# Side-chain requirements for a nanobody against an actinomycete tail fiber protein

The chemical problem at this site is to engage a surface, built mostly of loops, on which aromatic rings lie among acidic and basic groups. A binder must cover the rings without leaving buried charges or backbone amides unpaired. The target is a tail fiber domain-containing protein from Actinomycetes, possibly a single domain of it, and the binder is a 122-residue nanobody.

Target sequence: MRGGRPIPVGANEVLERLATLPVSVWTYRFDHDSVRHMGPMAQDFAATFGLGSSDRTIALVDANGVCMASIQALNRRLVEVEAEVARLRAAQQEEDSNSGHVE

Starting nanobody: EVQLQASGGGFVQPGGSLRLSCAASGAEFGYAINGWFRQAPGKEREFVSAIYLDGSGKHYYADSVKGRFTISRDNSKNTVYLQMNSLRAEDTATYYCAWEVPSSSGDGYDYWGQGTQVTVSS

The two are predicted to dock like this:
């Protein structure tokens, strides 16, 4: 087995693009049971990410990859928010200590 | 560009079998459904069978072909097959394959393949 040379992905950029991607509920016309699915349209996916061989398909590997990158970006943002909350709590405690002798 | 190539048609006696293939180029299996349709001279195109291309294995058959036709796929070859057994004269038609993807335009398969002729005759 021979690996290719991977190109790094900007996970924050993927997440920002994902946020603009319309997601809808739809059915295939050939599905006589009208089973509903949720997801983007193929053209919108291709325009948003430039992935796949056609603007008429969404490859499973690409859909999964976009989700993985977006989760990584979200996790990074969560860690950053938690750090900011910790910093704000420390500042609040310092303010409370300073104002403890003031009415 | 996406292209579909339907093949495997031919002449067969009643009771015989044929296997049709629908090979895709320029597209990958994914969020899509592949459909087979047929049209006999002077008749409207009719649904035959469909299979989801997302790995679920979900598939459908028209009542007129249930128990005789089997739809399947080969991801490694990007190809869908229609195995037609116990063929009858009324199965004589041009058979078409098509792919449907989630599309805001509402009416589009990416492509319809060229037809392949199936003739069931003594």
């Amino acid at each position: 087995m021979r690996g290719g040379r991977p190109i790094p992905v900007g996970a924050n950029e993927v997440l920002e693009r994902l946020a603009t991607l319309p997601v809808s509920v739809w059915t295939y016309r050939f599905d006589h049971d009208s089973v509903r699915h949720m997801g983007p349209m193929a053209q919108d996916f291709a325009a948003t990410f430039g992935l796949g061989s056609s603007d008429r398909t969404i490859a499973l590997v690409d859909a999964n990859g976009v989700c993985m990158a977006s989760i990584q970006a979200l996790n990074r943002r969560l860690v950053e928010v938690e750090a900011e909350v910790a910093r704000l709590r420390a500042a609040q405690q310092e303010e409370d200590s300073n104002s403890g002798h003031v009415e | 560009e996406v292209q579909l190539q339907a093949s495997g048609g031919g002449f067969v006696q009643p009771g015989g079998s044929l296997r049709l293939s629908c090979a895709a180029s320029g597209a990958e299996f994914g969020y899509a459904i592949n459909g087979w349709f047929r049209q006999a001279p002077g008749k409207e195109r009719e649904f035959v069978s469909a299979i989801y291309l997302d790995g679920s294995g979900k598939h459908y058959y028209a009542d007129s072909v249930k128990g005789r036709f089997t739809i399947s796929r080969d991801n490694s070859k990007n190809t869908v097959y229609l195995q037609m057994n116990s063929l009858r004269a009324e199965d004589t038609a041009t058979y078409y394959c098509a792919w449907e993807v989630p599309s805001s335009s509402g009416d589009g398969y990416d492509y319809w393949g060229q037809g392949t002729q199936v003739t069931v005759s003594s």

All structures and binding effects here are computed by a model rather than measured. Each mutant is built on, and compared with, the best design so far, termed the template. Replacements are always in the binder, which is numbered sequentially and not by an antibody scheme.

## 1. P102Y+G108Y

Judged against the template, P102Y+G108Y confers diminished predicted binding. In CDR3, Pro102 packs on the target's Trp26 and Met41 and forms a backbone hydrogen bond with Ala42, while Gly108 grazes the target's Arg29. The mutant cannot be placed reliably; either tyrosine may crowd the loop.

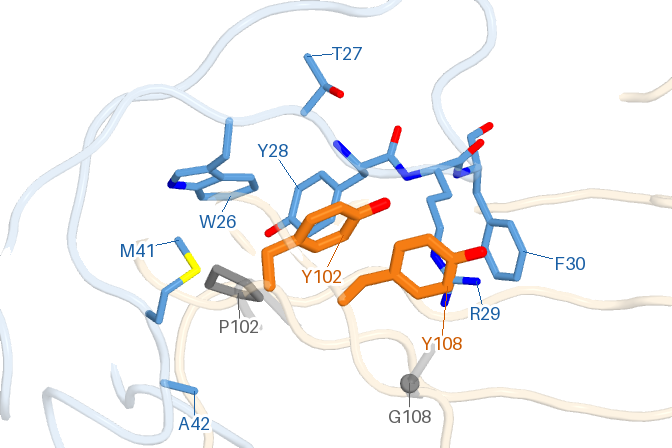
P102Y+G108Y superposed on the template's pose near target Trp26, Arg29 and Met41, with old side chains gray, new ones orange and target residues blue. In every panel, a dashed line is a polar contact in that particular model; a bond that most other predictions lack is treated as absent in the text.

## 2. A27N+A32P

A27N+A32P in CDR1 weakens modelled binding. Ala27 only brushes the target's Ser53 and Thr57, whereas the backbone of Ala32 hydrogen-bonds to its Tyr28. Proline lacks an amide hydrogen and could disrupt that bond, but no dependable pose emerges to test this.

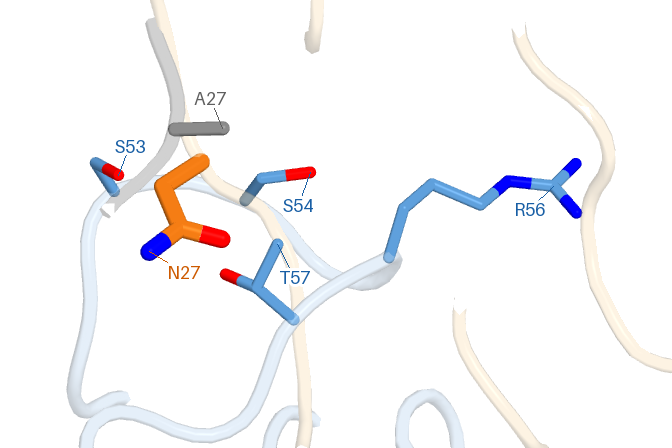
A27N superposed on the template's pose near target Ser53 and Thr57.

## 3. P102L+D107P

Predicted binding after P102L+D107P is reduced, and the pose is uncertain. Leucine preserves the hydrophobicity of Pro102 but not its rigidity, while Pro107 may disturb the backbone hydrogen bond from Asp107 to the target's Arg29.

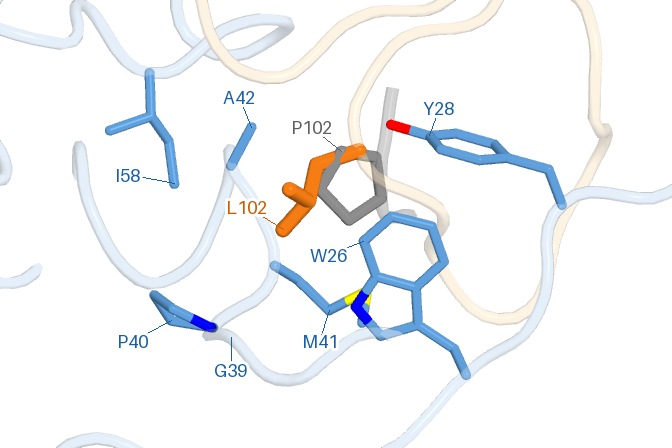
P102L near target Trp26, Met41 and Ala42.

## 4. Y31T+Y109S

The Y31T+Y109S variant is expected to bind more tightly than the template. In CDR1, Thr31 keeps the backbone hydrogen bond to the target's Ile58 but packs on Trp26, where tyrosine lay against Ile58, Leu60 and Ala63. In CDR3, position 109 exchanges packing on the target's Phe30 for a hydrogen bond to Arg29. The binder's Val2 also reaches target Arg56, while its Ser103 releases target Gln43. Smaller hydroxyl side chains may seat the loops better, though their contributions are inseparable. Both are carried forward.

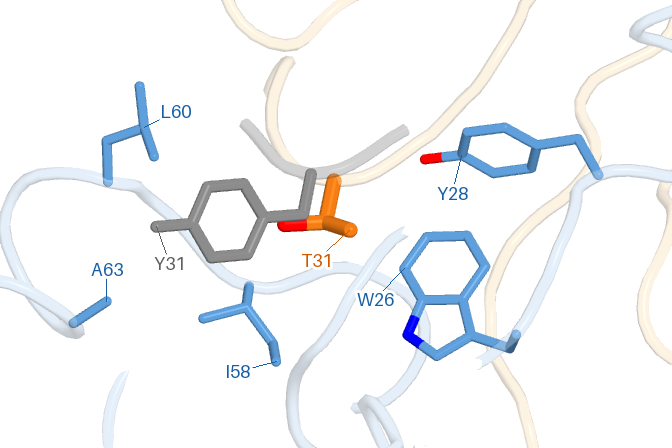
Y31T near target Trp26, Ile58 and Leu60.

## 5. E100G+P102Y

The computed effect of E100G+P102Y is strongly unfavorable, with no credible pose. Glu100 in CDR3 packs along the target's Tyr28, Arg29 and Phe30, forms a salt bridge with Arg29, and hydrogen-bonds to the backbone of Arg29 and Phe30. Glycine removes this side chain, although the loss of Pro102 may also matter.

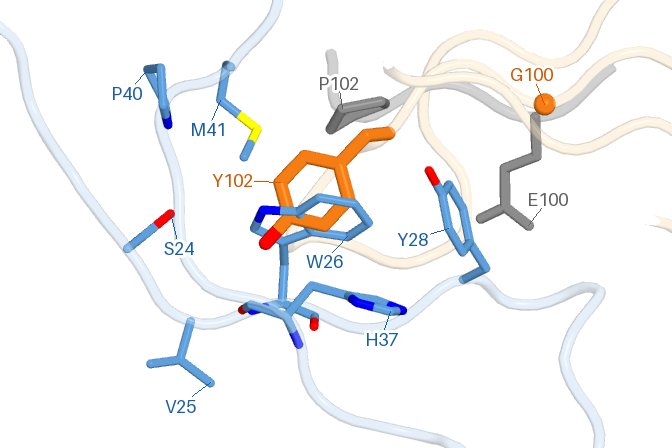
E100G+P102Y superposed on the template's pose near target Trp26, Tyr28 and Met41.

## 6. V101W

Relative to the template, V101W confers improved predicted binding. Both side chains pack on the target's Arg56, but an indole offers arginine a broader, electron-rich face, which plausibly explains the gain. The binder's Gly30 and Trp99 add hydrogen bonds to target Thr57 and the Arg56 backbone respectively, and Thr31 packs on target Ile58, while Tyr111 loses its bond to Arg56. Trp101 joins the template.

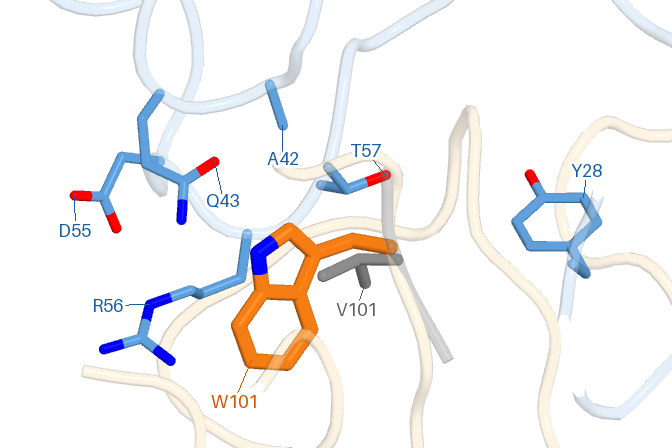
V101W near target Gln43, Arg56 and Thr57.

## 7. Y52V+D54L

Y52V+D54L in CDR2 greatly weakens modelled binding and leaves the pose unresolved. Tyr52 packs on the target's Tyr28, Asp31 and His37 and hydrogen-bonds to the latter two, a dual role that valine cannot fill. Asp54 merely skirts the target's Leu60, so losing the tyrosine is the likelier cause.

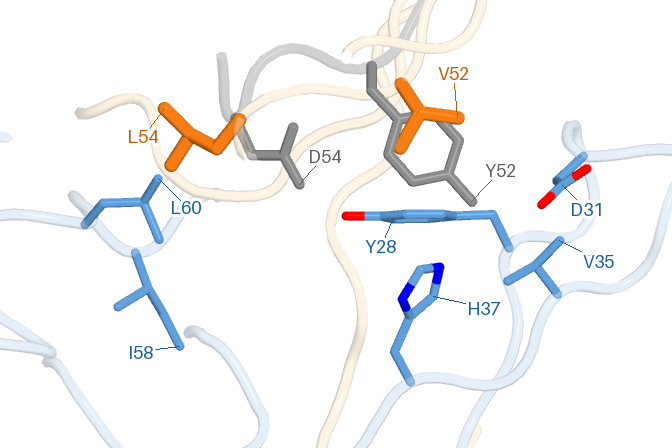
Y52V+D54L superposed on the template's pose near target Asp31, His37 and Leu60.

## 8. E100M+D110Q

After E100M+D110Q, predicted binding falls sharply and no reliable pose remains. Both CDR3 carboxylates form salt bridges with the target's Arg29 in the template, and both replacements are neutral. Methionine could preserve packing but not the backbone hydrogen bonds of Glu100, suggesting that bulk is insufficient here.

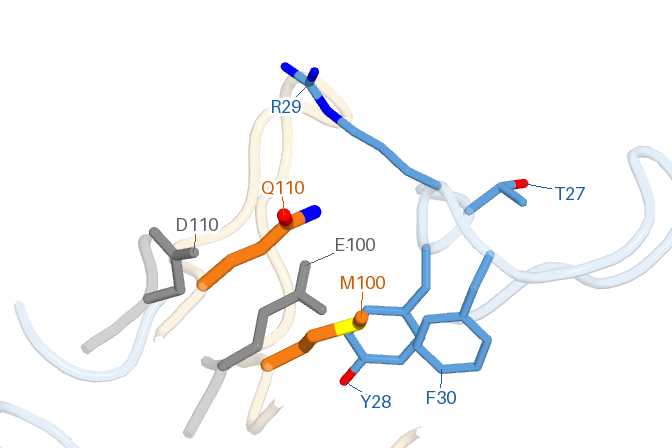
E100M+D110Q near target Tyr28, Arg29 and Phe30.

## 9. A32M+W101L

The A32M+W101L variant is expected to bind far less tightly than the template. Methionine adds bulk where the Ala32 backbone meets the target's Tyr28, and leucine withdraws the aromatic face from its Arg56. Without a trustworthy pose, either explanation remains open.

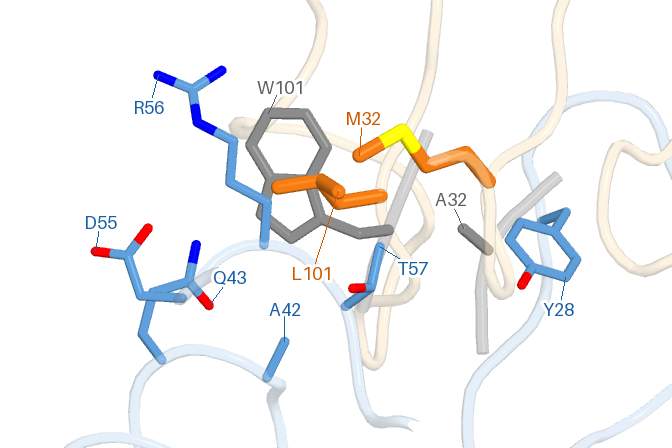
A32M+W101L near target Tyr28 and Arg56.

## 10. E28Y+K58R

For E28Y+K58R, the computed effect is strongly unfavorable. The backbone of Glu28 in CDR1 hydrogen-bonds to the target's Ser53, and Lys58 in CDR2 lightly touches its Val35. The mutant has no well-defined pose, and these modest contacts do not explain so large a loss.

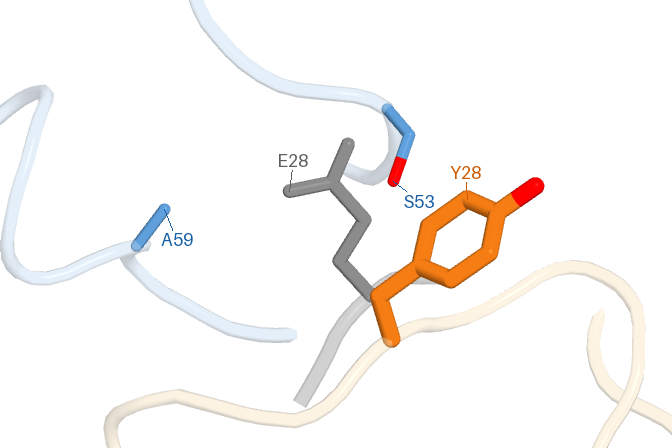
E28Y near target Ser53 and Ala59.

## 11. S103D

Compared with the template, S103D confers diminished predicted binding. Ser103 in CDR3 has regained its hydrogen bond to the target's Gln43, whereas aspartate only packs there. The binder's Gly30, Trp99 and Ser109 also lose hydrogen bonds, although Tyr111 returns to target Arg56. An unpaired charge may be shifting the loop.

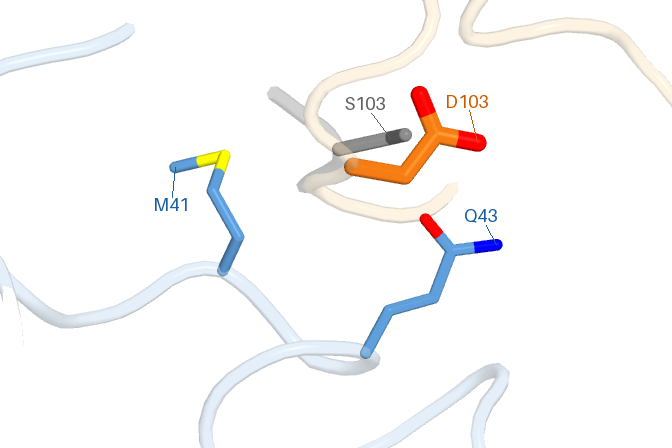
S103D near target Met41 and Gln43.

## 12. K58T

K58T in CDR2 weakens modelled binding. Threonine loses the light contact with the target's Val35, and the binder's Thr31, Ile33 and Phe47 lose packing on target Ile58, Asp31 and His32 respectively. A long, basic side chain may help position the binder beside this acidic loop.

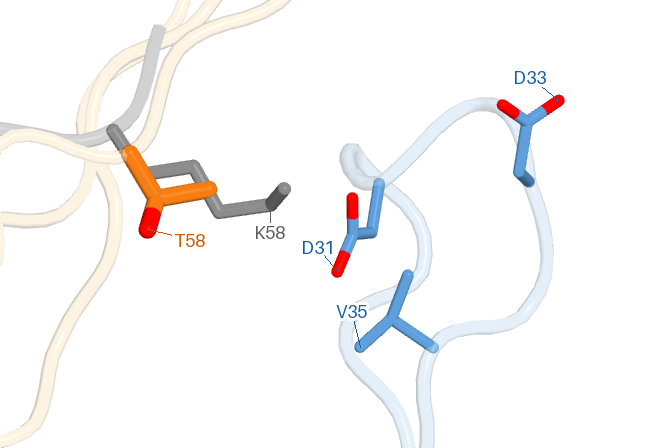
K58T near target Asp31, Asp33 and Val35.

## 13. T31Y+W101V

Predicted binding after T31Y+W101V, which restores two starting residues, is reduced. Tyr31 returns to the target's Leu60 and Ala63 but gives up Trp26 and Thr57, while Val101 still packs on Arg56. The binder's Glu28 and Gly30 lose backbone hydrogen bonds, despite new polar contacts from Lys58 and Tyr60 to target Asp31. Given mutant 6, losing the tryptophan could suffice to explain this.

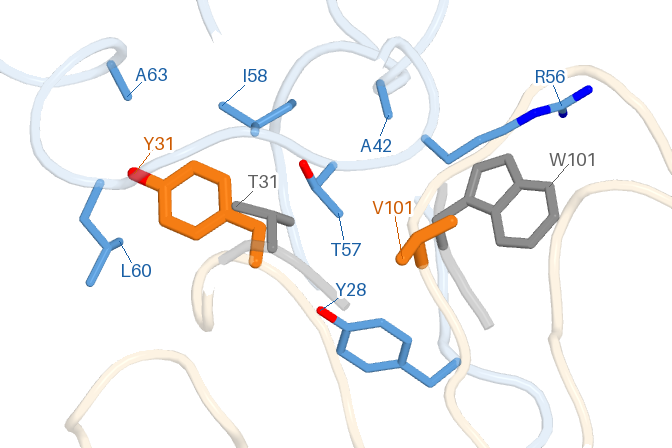
T31Y+W101V near target Arg56, Ile58 and Leu60.

## 14. K58R+G108H

The K58R+G108H variant is expected to bind more tightly than the template. Arg58 packs on the target's Val35, which lysine scarcely reached, while position 108 makes no lasting contact before or after. Arginine is the more evident contributor, though histidine could act through CDR3 conformation. By inference, E28Y is the likelier liability in mutant 10. Both replacements are retained.

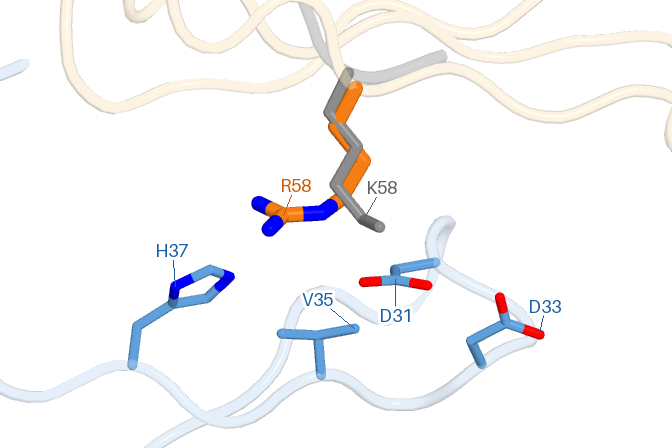
K58R near target Asp31, Asp33 and Val35.

## 15. G26H+A32S

The computed effect of G26H+A32S in CDR1 is strongly unfavorable. His26 grazes the target's Ser54 but no longer Ser53, and Ser32 retains the backbone bond to target Tyr28. The binder's Glu28 now bonds to Ser53 through its side chain instead of its backbone, and Trp99 loses its contacts with target Arg56 and Thr57. Either replacement may distort CDR1.

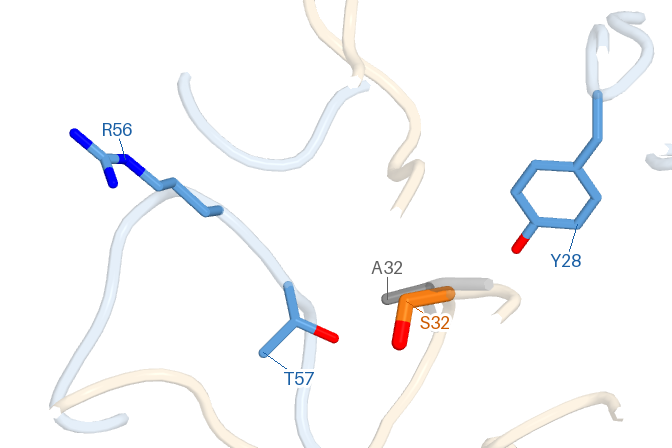
A32S near target Tyr28, Arg56 and Thr57.

## 16. S105D+Y111I

Judged against the template, S105D+Y111I confers improved predicted binding. In CDR3, Asp105 just reaches the target's Gln43, where serine made no stable contact, and position 111 has none in either design. The binder's Asp110 gains packing on target Phe30, hinting at a loop adjustment, but the contacts explain little. Both replacements are kept.

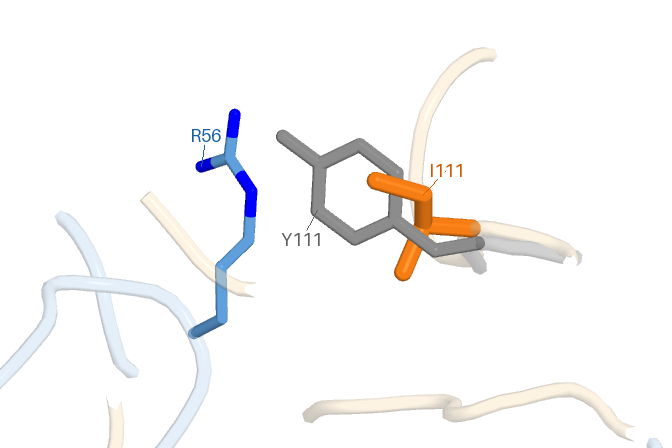
Y111I near target Arg56.

## What the target asks of a binder

The best design is mutant 16, carrying Y31T+K58R+V101W+S105D+G108H+Y109S+Y111I. It is predicted to bind far better than the starting nanobody, with moderate confidence in the modelled interface.

Final sequence: EVQLQASGGGFVQPGGSLRLSCAASGAEFGTAINGWFRQAPGKEREFVSAIYLDGSGRHYYADSVKGRFTISRDNSKNTVYLQMNSLRAEDTATYYCAWEWPSSDGDHSDIWGQGTQVTVSS

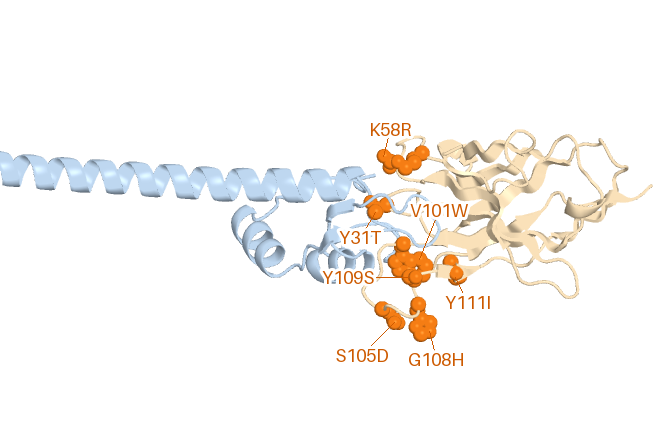
The final complex, with the target pale blue, the binder pale orange and side chains that differ from the start as orange spheres.

The predictions favor carboxylates at binder positions 100 and 110 and a small hydroxyl at 109, all facing the target's Arg29. Beside them, the binder's Ile33, Phe37 and Trp112 cover target Phe30. CDR3 is best served by tryptophan at 101 against target Arg56, proline at 102 against Trp26 and Met41, and neutral serine at 103 for Gln43. In CDR2, the favored residues are tyrosine at 52, bonding to target Asp31 and His37, and a long, basic residue at 58. CDR1 contributes largely through its backbone, with compact Thr31 and Ala32.

The predictions disfavor neutralizing the acidic pair, shortening residues 52, 58 or 101, charging 103, and replacing Gly26, Glu28, Ala32 or Pro102. Only the preferences at 58, 101 and 103 rest on single replacements; the others are inferred from paired replacements and modelled contacts.